# A minibinder against a PqqD family protein

The target was a PqqD family protein from Archangiaceae.

Target sequence: MSFRAESIPRRREGSDGQRFGADFVVMEPEGRMLRGLNDTAARIWELSDGKRTARDIAGVVALEYGVDVERVLGDSLRLLEQLAGHGLLDAVEVLR

Starting binder: MSEDLEEARKEFEDFFKMLRVEKEYAADYFDDEPSGGAKVDPEEVKRIREKAKEYLEEEEENGDIDDPEFYELAKKLYKFLSKMLEKIENN

Computed backbone of the complex, before any changes:
């Protein structure tokens, strides 16, 4: 699944995530795999609420981390594709 | 007991190390493919949940919680792993 700046990522229904000190752990709806996410990956996963574009998410992360927004956008798109490949989120379909 | 606390800390830390799939640095992290994740052995999940339960019961029995942050972490871990086991058993 590919993501663009206009894509609207959405955590899959039934997925869950929880912070344990320095570790953030997520599980997909089927509960077969646990994954640890670093702080930026966890933030992006939390912001993937089906109401924000990838560009909006990158803007929030760029502001919070003090990093260039265009760099964050590129990195975010790659991470979103990886999270989708692991069954943790998808993209809302947008009709033209 | 301090030995029980240290044992629980080590058990939980080893569990979390098993789950880490990504490098810590934001920029490097975004450039690297997240590797793996653990396909979870339900028996290991049950074992870690029981360690959390044993720790929680001992702290409650003593009536003096030595490390409140770790106590809260153990409660969250117990609940989270219990949810996971429910999902596995319902499938």
């Amino acid at each position: 699944m590919s993501f663009r700046a206009e894509s609207i990522p959405r955590r899959r229904e039934g997925s869950d995530g929880q912070r344990f000190g320095a570790d953030f752990v997520v599980m997909e709806p089927e509960g077969r795999m646990l994954r640890g996410l670093n702080d930026t990956a966890a933030r992006i996963w939390e912001l993937s609420d089906g109401k924000r574009t990838a560009r909006d998410i990158a803007g929030v992360v760029a502001l919070e981390y003090g990093v260039d927004v265009e760099r964050v956008l590129g990195d975010s798109l790659r991470l979103l594709e990886q999270l989708a490949g692991h069954g943790l989120l998808d993209a809302v379909e947008v009709l033209r | 007991m301090s030995e029980d606390l240290e044992e629980a800390r080590k058990e939980f830390e080893d569990f979390f190390k098993m789950l880490r799939v990504e490098k810590e640095y934001a920029a490097d992290y975004f450039d690297d493919e997240p590797s793996g994740g653990a396909k979870v052995d339900p028996e290991e999940v049950k074992r870690i949940r029981e360690k959390a339960k044993e720790y929680l019961e001992e702290e409650e029995e003593n009536g003096d919680i030595d490390d409140p942050e770790f106590y809260e972490l153990a409660k969250k871990l117990y609940k989270f792993l219990s949810k996971m086991l429910e999902k596995i058993e319902n499938n």

All structures and outcomes here come from computed predictions, and no affinity was measured.

## The binder's long loop and helix 1

In trial 1, P34R+A38Y+K39M was predicted to make binding no different from the starting design, which remained the reference. In the binder's loop, R34 lost proline's contact with target Q82, while M39 kept lysine's contact with target M33 and also reached target R32. Y38 preserved the hydrogen bond to target L34. That bond joins two backbones, which may explain why it tolerated a much larger side chain.

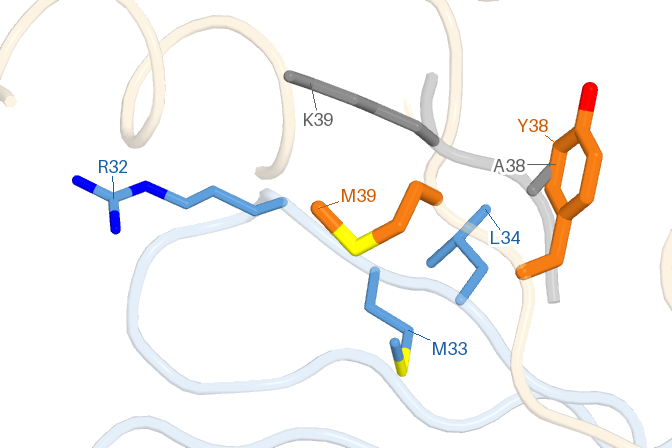
A38Y and K39M beside target R32, M33 and L34, with old side chains in gray, new ones in orange and target residues in blue. The close-ups each come from a single predicted structure, whose polar contacts are dashed; only those that persist from model to model count as bonds in the text.

Trial 2's F16L+L19A+P34A variant was expected to bind more weakly than the reference and was set aside. On helix 1, F16 had covered target F20, D23 and V25, but leucine reached only F20. Shortening L19 removed its packing on target V25 and its backbone bond to target G36, and A34 in the loop let go of target Q82. Poorer burial of the hydrophobic V25 was a plausible cause.

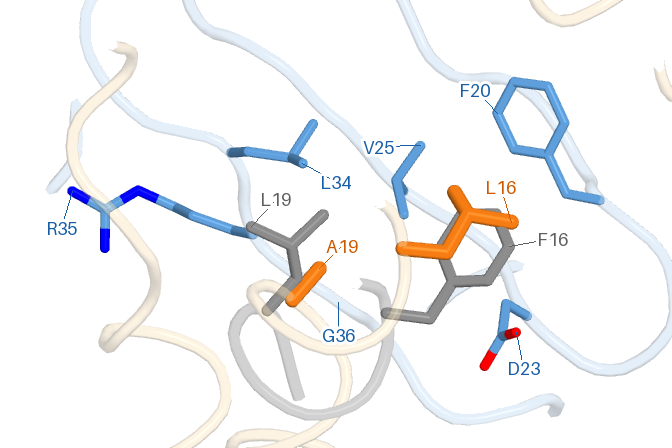
L19A and F16L with target F20, D23, V25, L34, R35 and G36.

After L19A+G36T in trial 3, the binder showed a predicted loss in affinity, and the reference stood. In the loop, T36 bonded to the backbone of target G36, whereas glycine had bonded to target R35. A19 kept its backbone bond but again fell short of target V25, suggesting that the leucine side chain mattered, although the threonine could also have contributed.

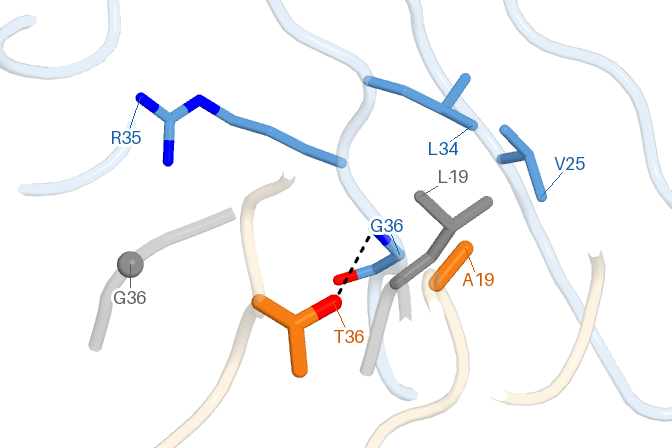
L19A and G36T with target V25, L34, R35 and G36.

## Helix 3 and the surface around target F20

In trial 4, K75R+K76D left predicted binding about the same and was not adopted. Neither side chain at binder position 75 engaged the target steadily. K76 had lain against target Q18 and F20 and bonded to the backbone of target R19. Aspartate only grazed Q18 and F20, and the pose shifted, so the lysine's contacts appeared dispensable.

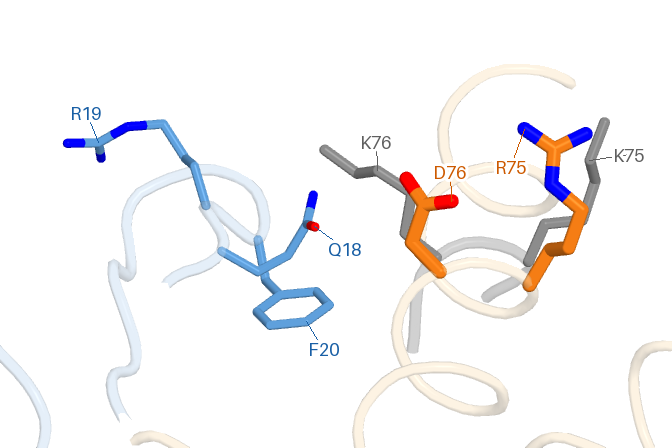
K76D and K75R with target Q18, R19 and F20.

One would have expected trial 5's L73F+F80L+I88R variant to bind more weakly than the reference, which was retained. All three sites lay on helix 3. F73 still touched target F20, and R88 added hydrogen bonds to the backbone of target G31 and R32. However, F80 had spanned target D16, G17, Q18, F20, V25 and M27, and leucine kept only F20 as the pose moved. Losing the broad aromatic ring probably outweighed the new bonds.

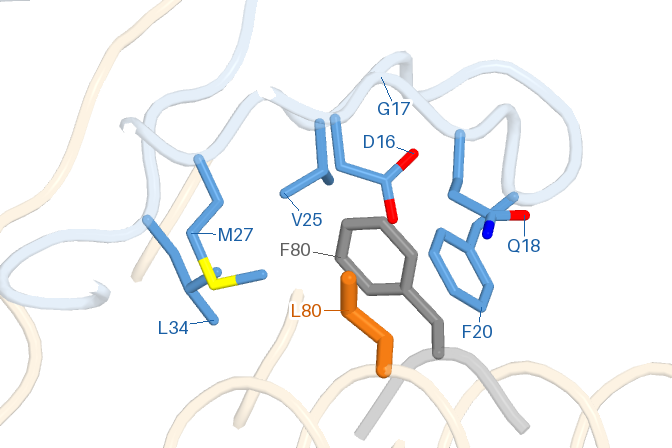
F80L with target D16, G17, Q18, F20, V25, M27 and L34.

With V21K+L73M+K76D in trial 6, computed affinity was on a par with the reference, so nothing was carried forward. Binder V21, in the loop, had only brushed target G36, and lysine found no lasting partner. M73 and D76 both rested on target F20, although the bond to target R19 disappeared. These positions seemed fairly permissive.

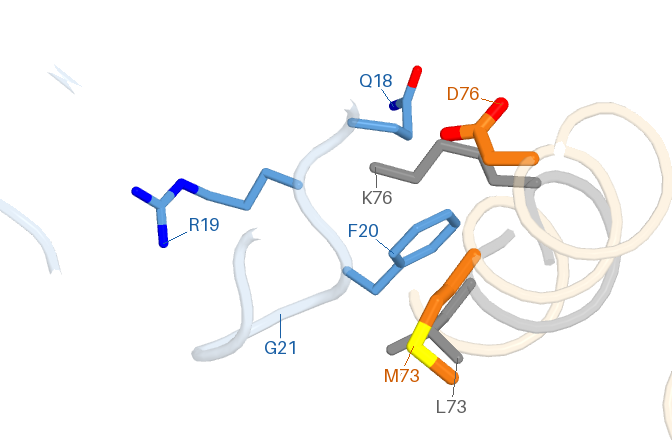
K76D and L73M with target Q18, R19, F20 and G21.

In trial 7, F16D+G36F+F80V made predicted binding far weaker and was discarded. No reliable pose emerged, so the new contacts could not be read. The replacements removed both rings that had covered target F20 and V25, put a negative charge where F16 had met target D23, and added bulk at a flexible loop glycine. Any of these could have been responsible.

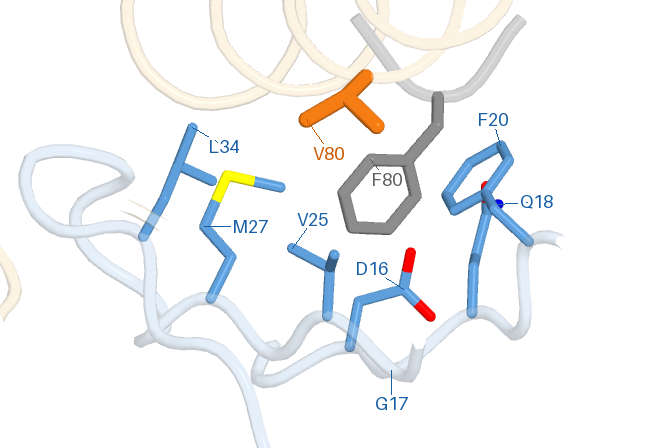
F80V with target D16, G17, Q18, F20, V25, M27 and L34.

## The loop and the end of helix 3

Trial 8's P34A variant was expected to bind about as tightly as the reference, which stayed in place. Proline had packed on target Q82, whereas alanine only skimmed target G36, L79 and Q82. Binder Y29 moved from target N38 to target V67, V72 and D75, suggesting a loop with several comparable arrangements.

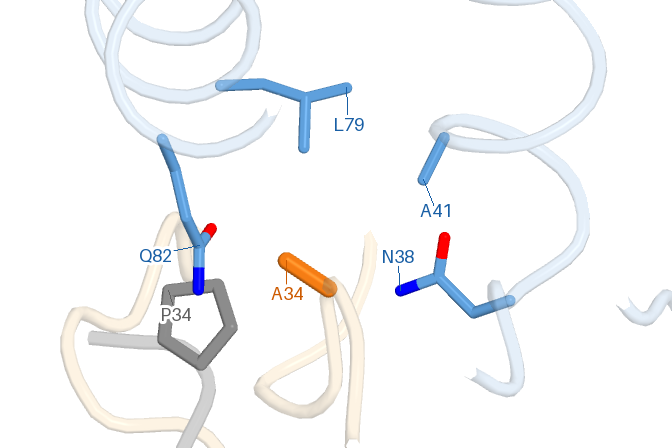
P34A with target N38, A41, L79 and Q82, the old binder overlaid on the new pose.

After L19A+Y29F+E33F in trial 9, the binder showed a large predicted loss in affinity, and the reference held. In the loop, F29 left target N38 for target V72 and D75, and F33 added target L79 to glutamate's contact with target Q82. Meanwhile A19 lost target V25, and binder V40 lost target L34. The new loop contacts apparently could not compensate for thinner packing on the target's strands.

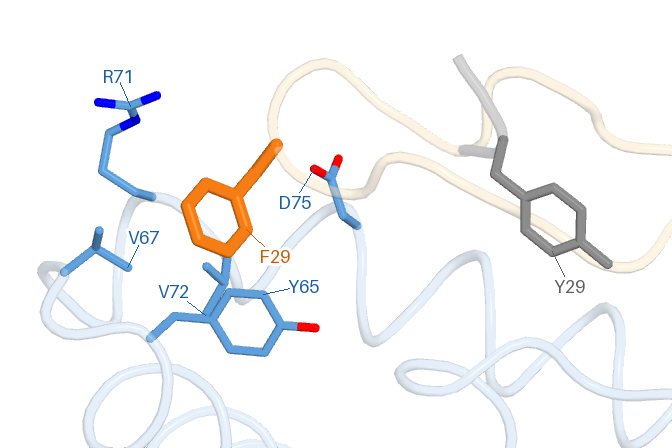
Y29F with target Y65, V67, R71, V72 and D75, the old binder overlaid on the new pose.

In trial 10, M84T made predicted binding stronger, and this variant became the reference. Methionine on helix 3 had touched target M27 and L34, while the shorter threonine touched only M27. The pose shifted, and binder Y29 settled against target V67, V72 and D75. A compact side chain may have allowed better seating, but the contacts did not explain the gain, since Y29 had moved similarly in trial 8 without benefit.

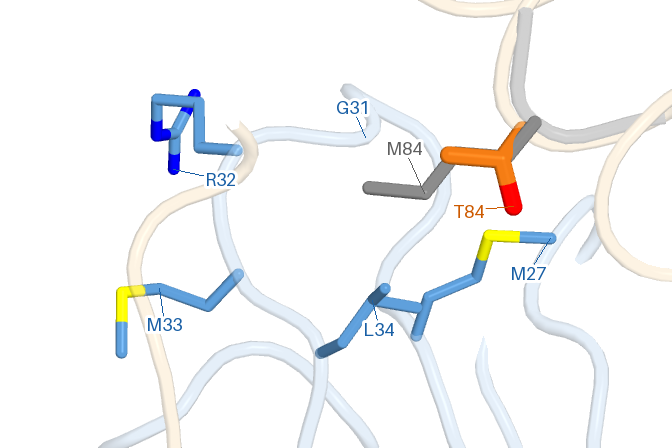
M84T with target M27, G31, R32, M33 and L34.

## Helix 1 and the loop along the target's strands and helices

Trial 11's F15Q+Y25F variant was expected to bind far more weakly than the M84T reference and was dropped. In that reference, F15 on helix 1 lay on target L34, and Y25 in the loop lay among target L37, L79, Q82, L83 and H86. The variant had no dependable pose. Placing polar glutamine against a leucine could have hurt, as could removing the tyrosine hydroxyl, and the trial did not separate them.

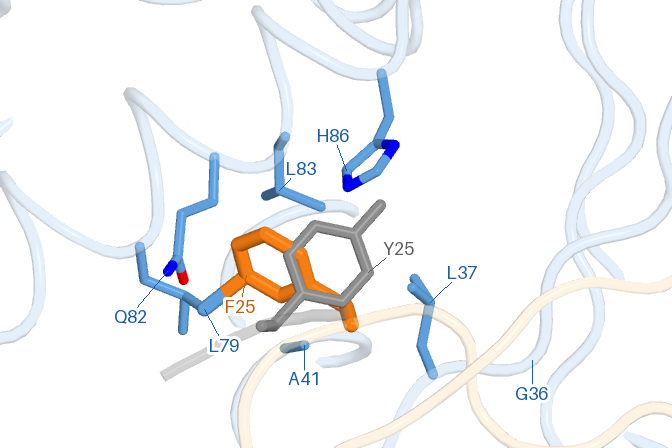
Y25F with target G36, L37, A41, L79, Q82, L83 and H86.

F16T+E33P, in trial 12, brought a large loss in modelled affinity and was not kept. T16 retained target F20 but lost target D23 and V25, just as leucine had in trial 2. P33 touched target Q82 but lacked glutamate's backbone bond to target N38. Proline restricts the backbone and has no amide hydrogen, so an altered loop may have compounded the missing ring.

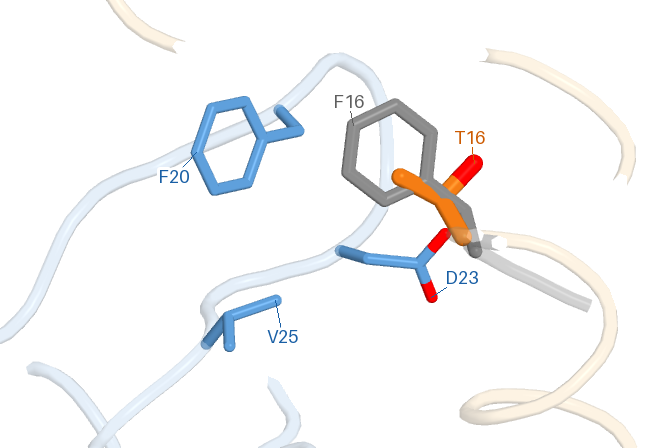
F16T with target F20, D23 and V25.

In trial 13, L19A+Y29E made predicted binding far weaker, leaving the reference unchanged. A19 made a backbone bond to target G36 but gave up packing on target V25 and L34. Y29 had rested on target V67, R71, V72 and D75, where glutamate made no stable contact. Both replacements removed nonpolar surface, and the new charge may have been unwelcome near target D75.

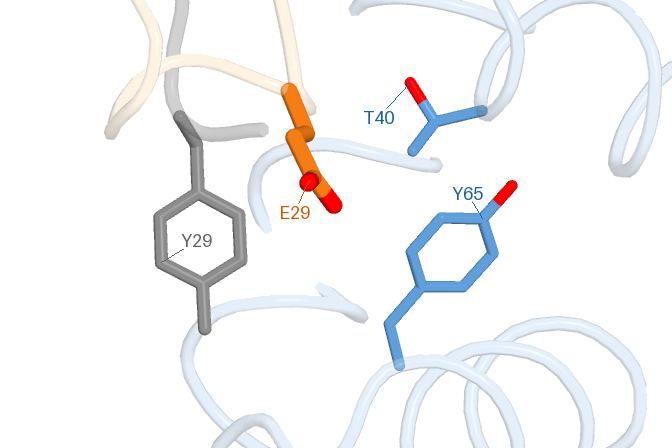
Y29E with target T40 and Y65, the old binder overlaid on the new pose.

One would have expected trial 14's S35I+A38G variant to bind more tightly, and it became the reference. Serine in the loop had touched only target L37, whereas isoleucine reached target R35, L37, Q82, L83 and H86. G38 kept the backbone bond to target L34, binder G37 gained one to target R35, and binder Y29 left its patch. Filling a partly hydrophobic site with isoleucine was a likely benefit, although glycine's flexibility may also have helped.

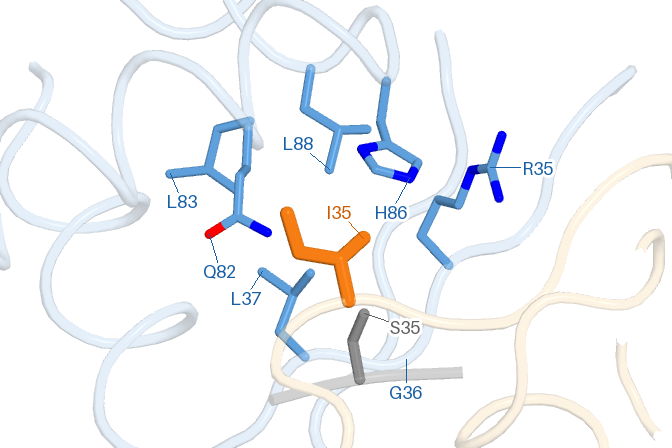
S35I with target R35, G36, L37, Q82, L83, H86 and L88.

After F16L+D28S+L73I in trial 15, the binder showed a predicted loss in affinity, so the trial 14 design remained the reference. Loop position 28 had no steady partner before or after, and I73 preserved leucine's contact with target F20. L16 touched target F20 and D23 but missed V25, again pointing to the value of phenylalanine's reach.

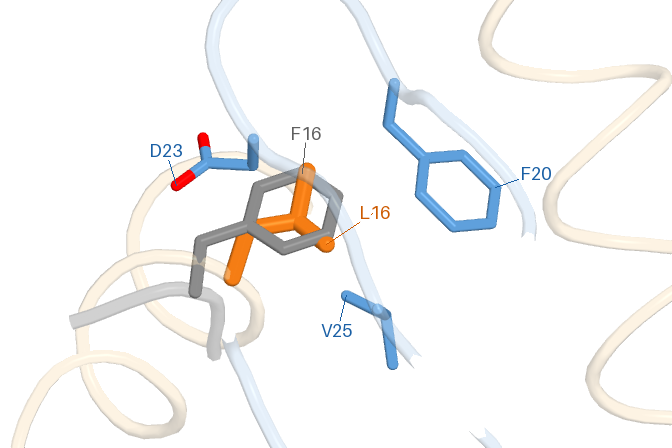
F16L with target F20, D23 and V25.

In trial 16, F30H+P34A+K76D made predicted binding stronger and was adopted. Neither F30 nor H30 in the loop held a steady target contact. A34 kept the backbone bond to target N38 but lost packing on target L79, and D76 stayed on target F20 without the bond to target R19. These contacts did not explain the gain. P34A and K76D had appeared in neutral variants of the starting design, so F30H, the combination or the changed background could have been responsible.

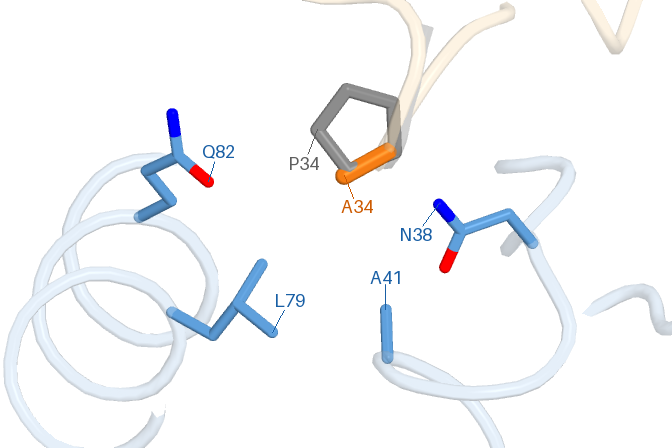
P34A with target N38, A41, L79 and Q82.

## The interface as a whole

The best design came from trial 16 and carried F30H+P34A+S35I+A38G+K76D+M84T. It was predicted to bind far more strongly than the start, with a confidently modelled interface.

Final binder: MSEDLEEARKEFEDFFKMLRVEKEYAADYHDDEAIGGGKVDPEEVKRIREKAKEYLEEEEENGDIDDPEFYELAKDLYKFLSKTLEKIENN

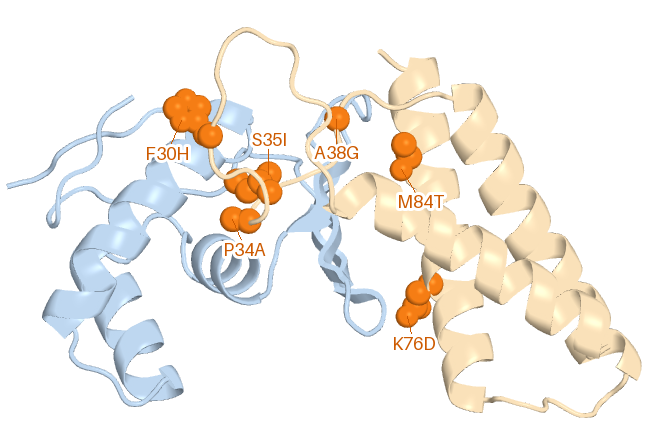
The final complex, with the target in pale blue, the binder in pale orange and side chains that differ from the start as orange spheres.

The predictions favored broad hydrophobic coverage of target F20, V25, M27 and L34, supplied by phenylalanines at binder positions 16 and 80 and leucine at 19. They favored compact threonine at 84 and, together with glycine at 38, isoleucine at 35 against target L37, Q82, L83 and H86.

In the final model, binder positions 34, 36, 37, 38 and 40 held the target's R32 to N38 stretch through backbone hydrogen bonds. Salt bridges joined binder R20 to target D23, binder E22 to target R35 and binder K83 to target D16, though none was tested by replacement. Binder positions 34 and 76 tolerated quite different side chains.

The predictions argued most consistently against shrinking binder F16, L19 or F80. Those replacements always came with others, but every variant carrying one fared worse, even when it gained contacts elsewhere.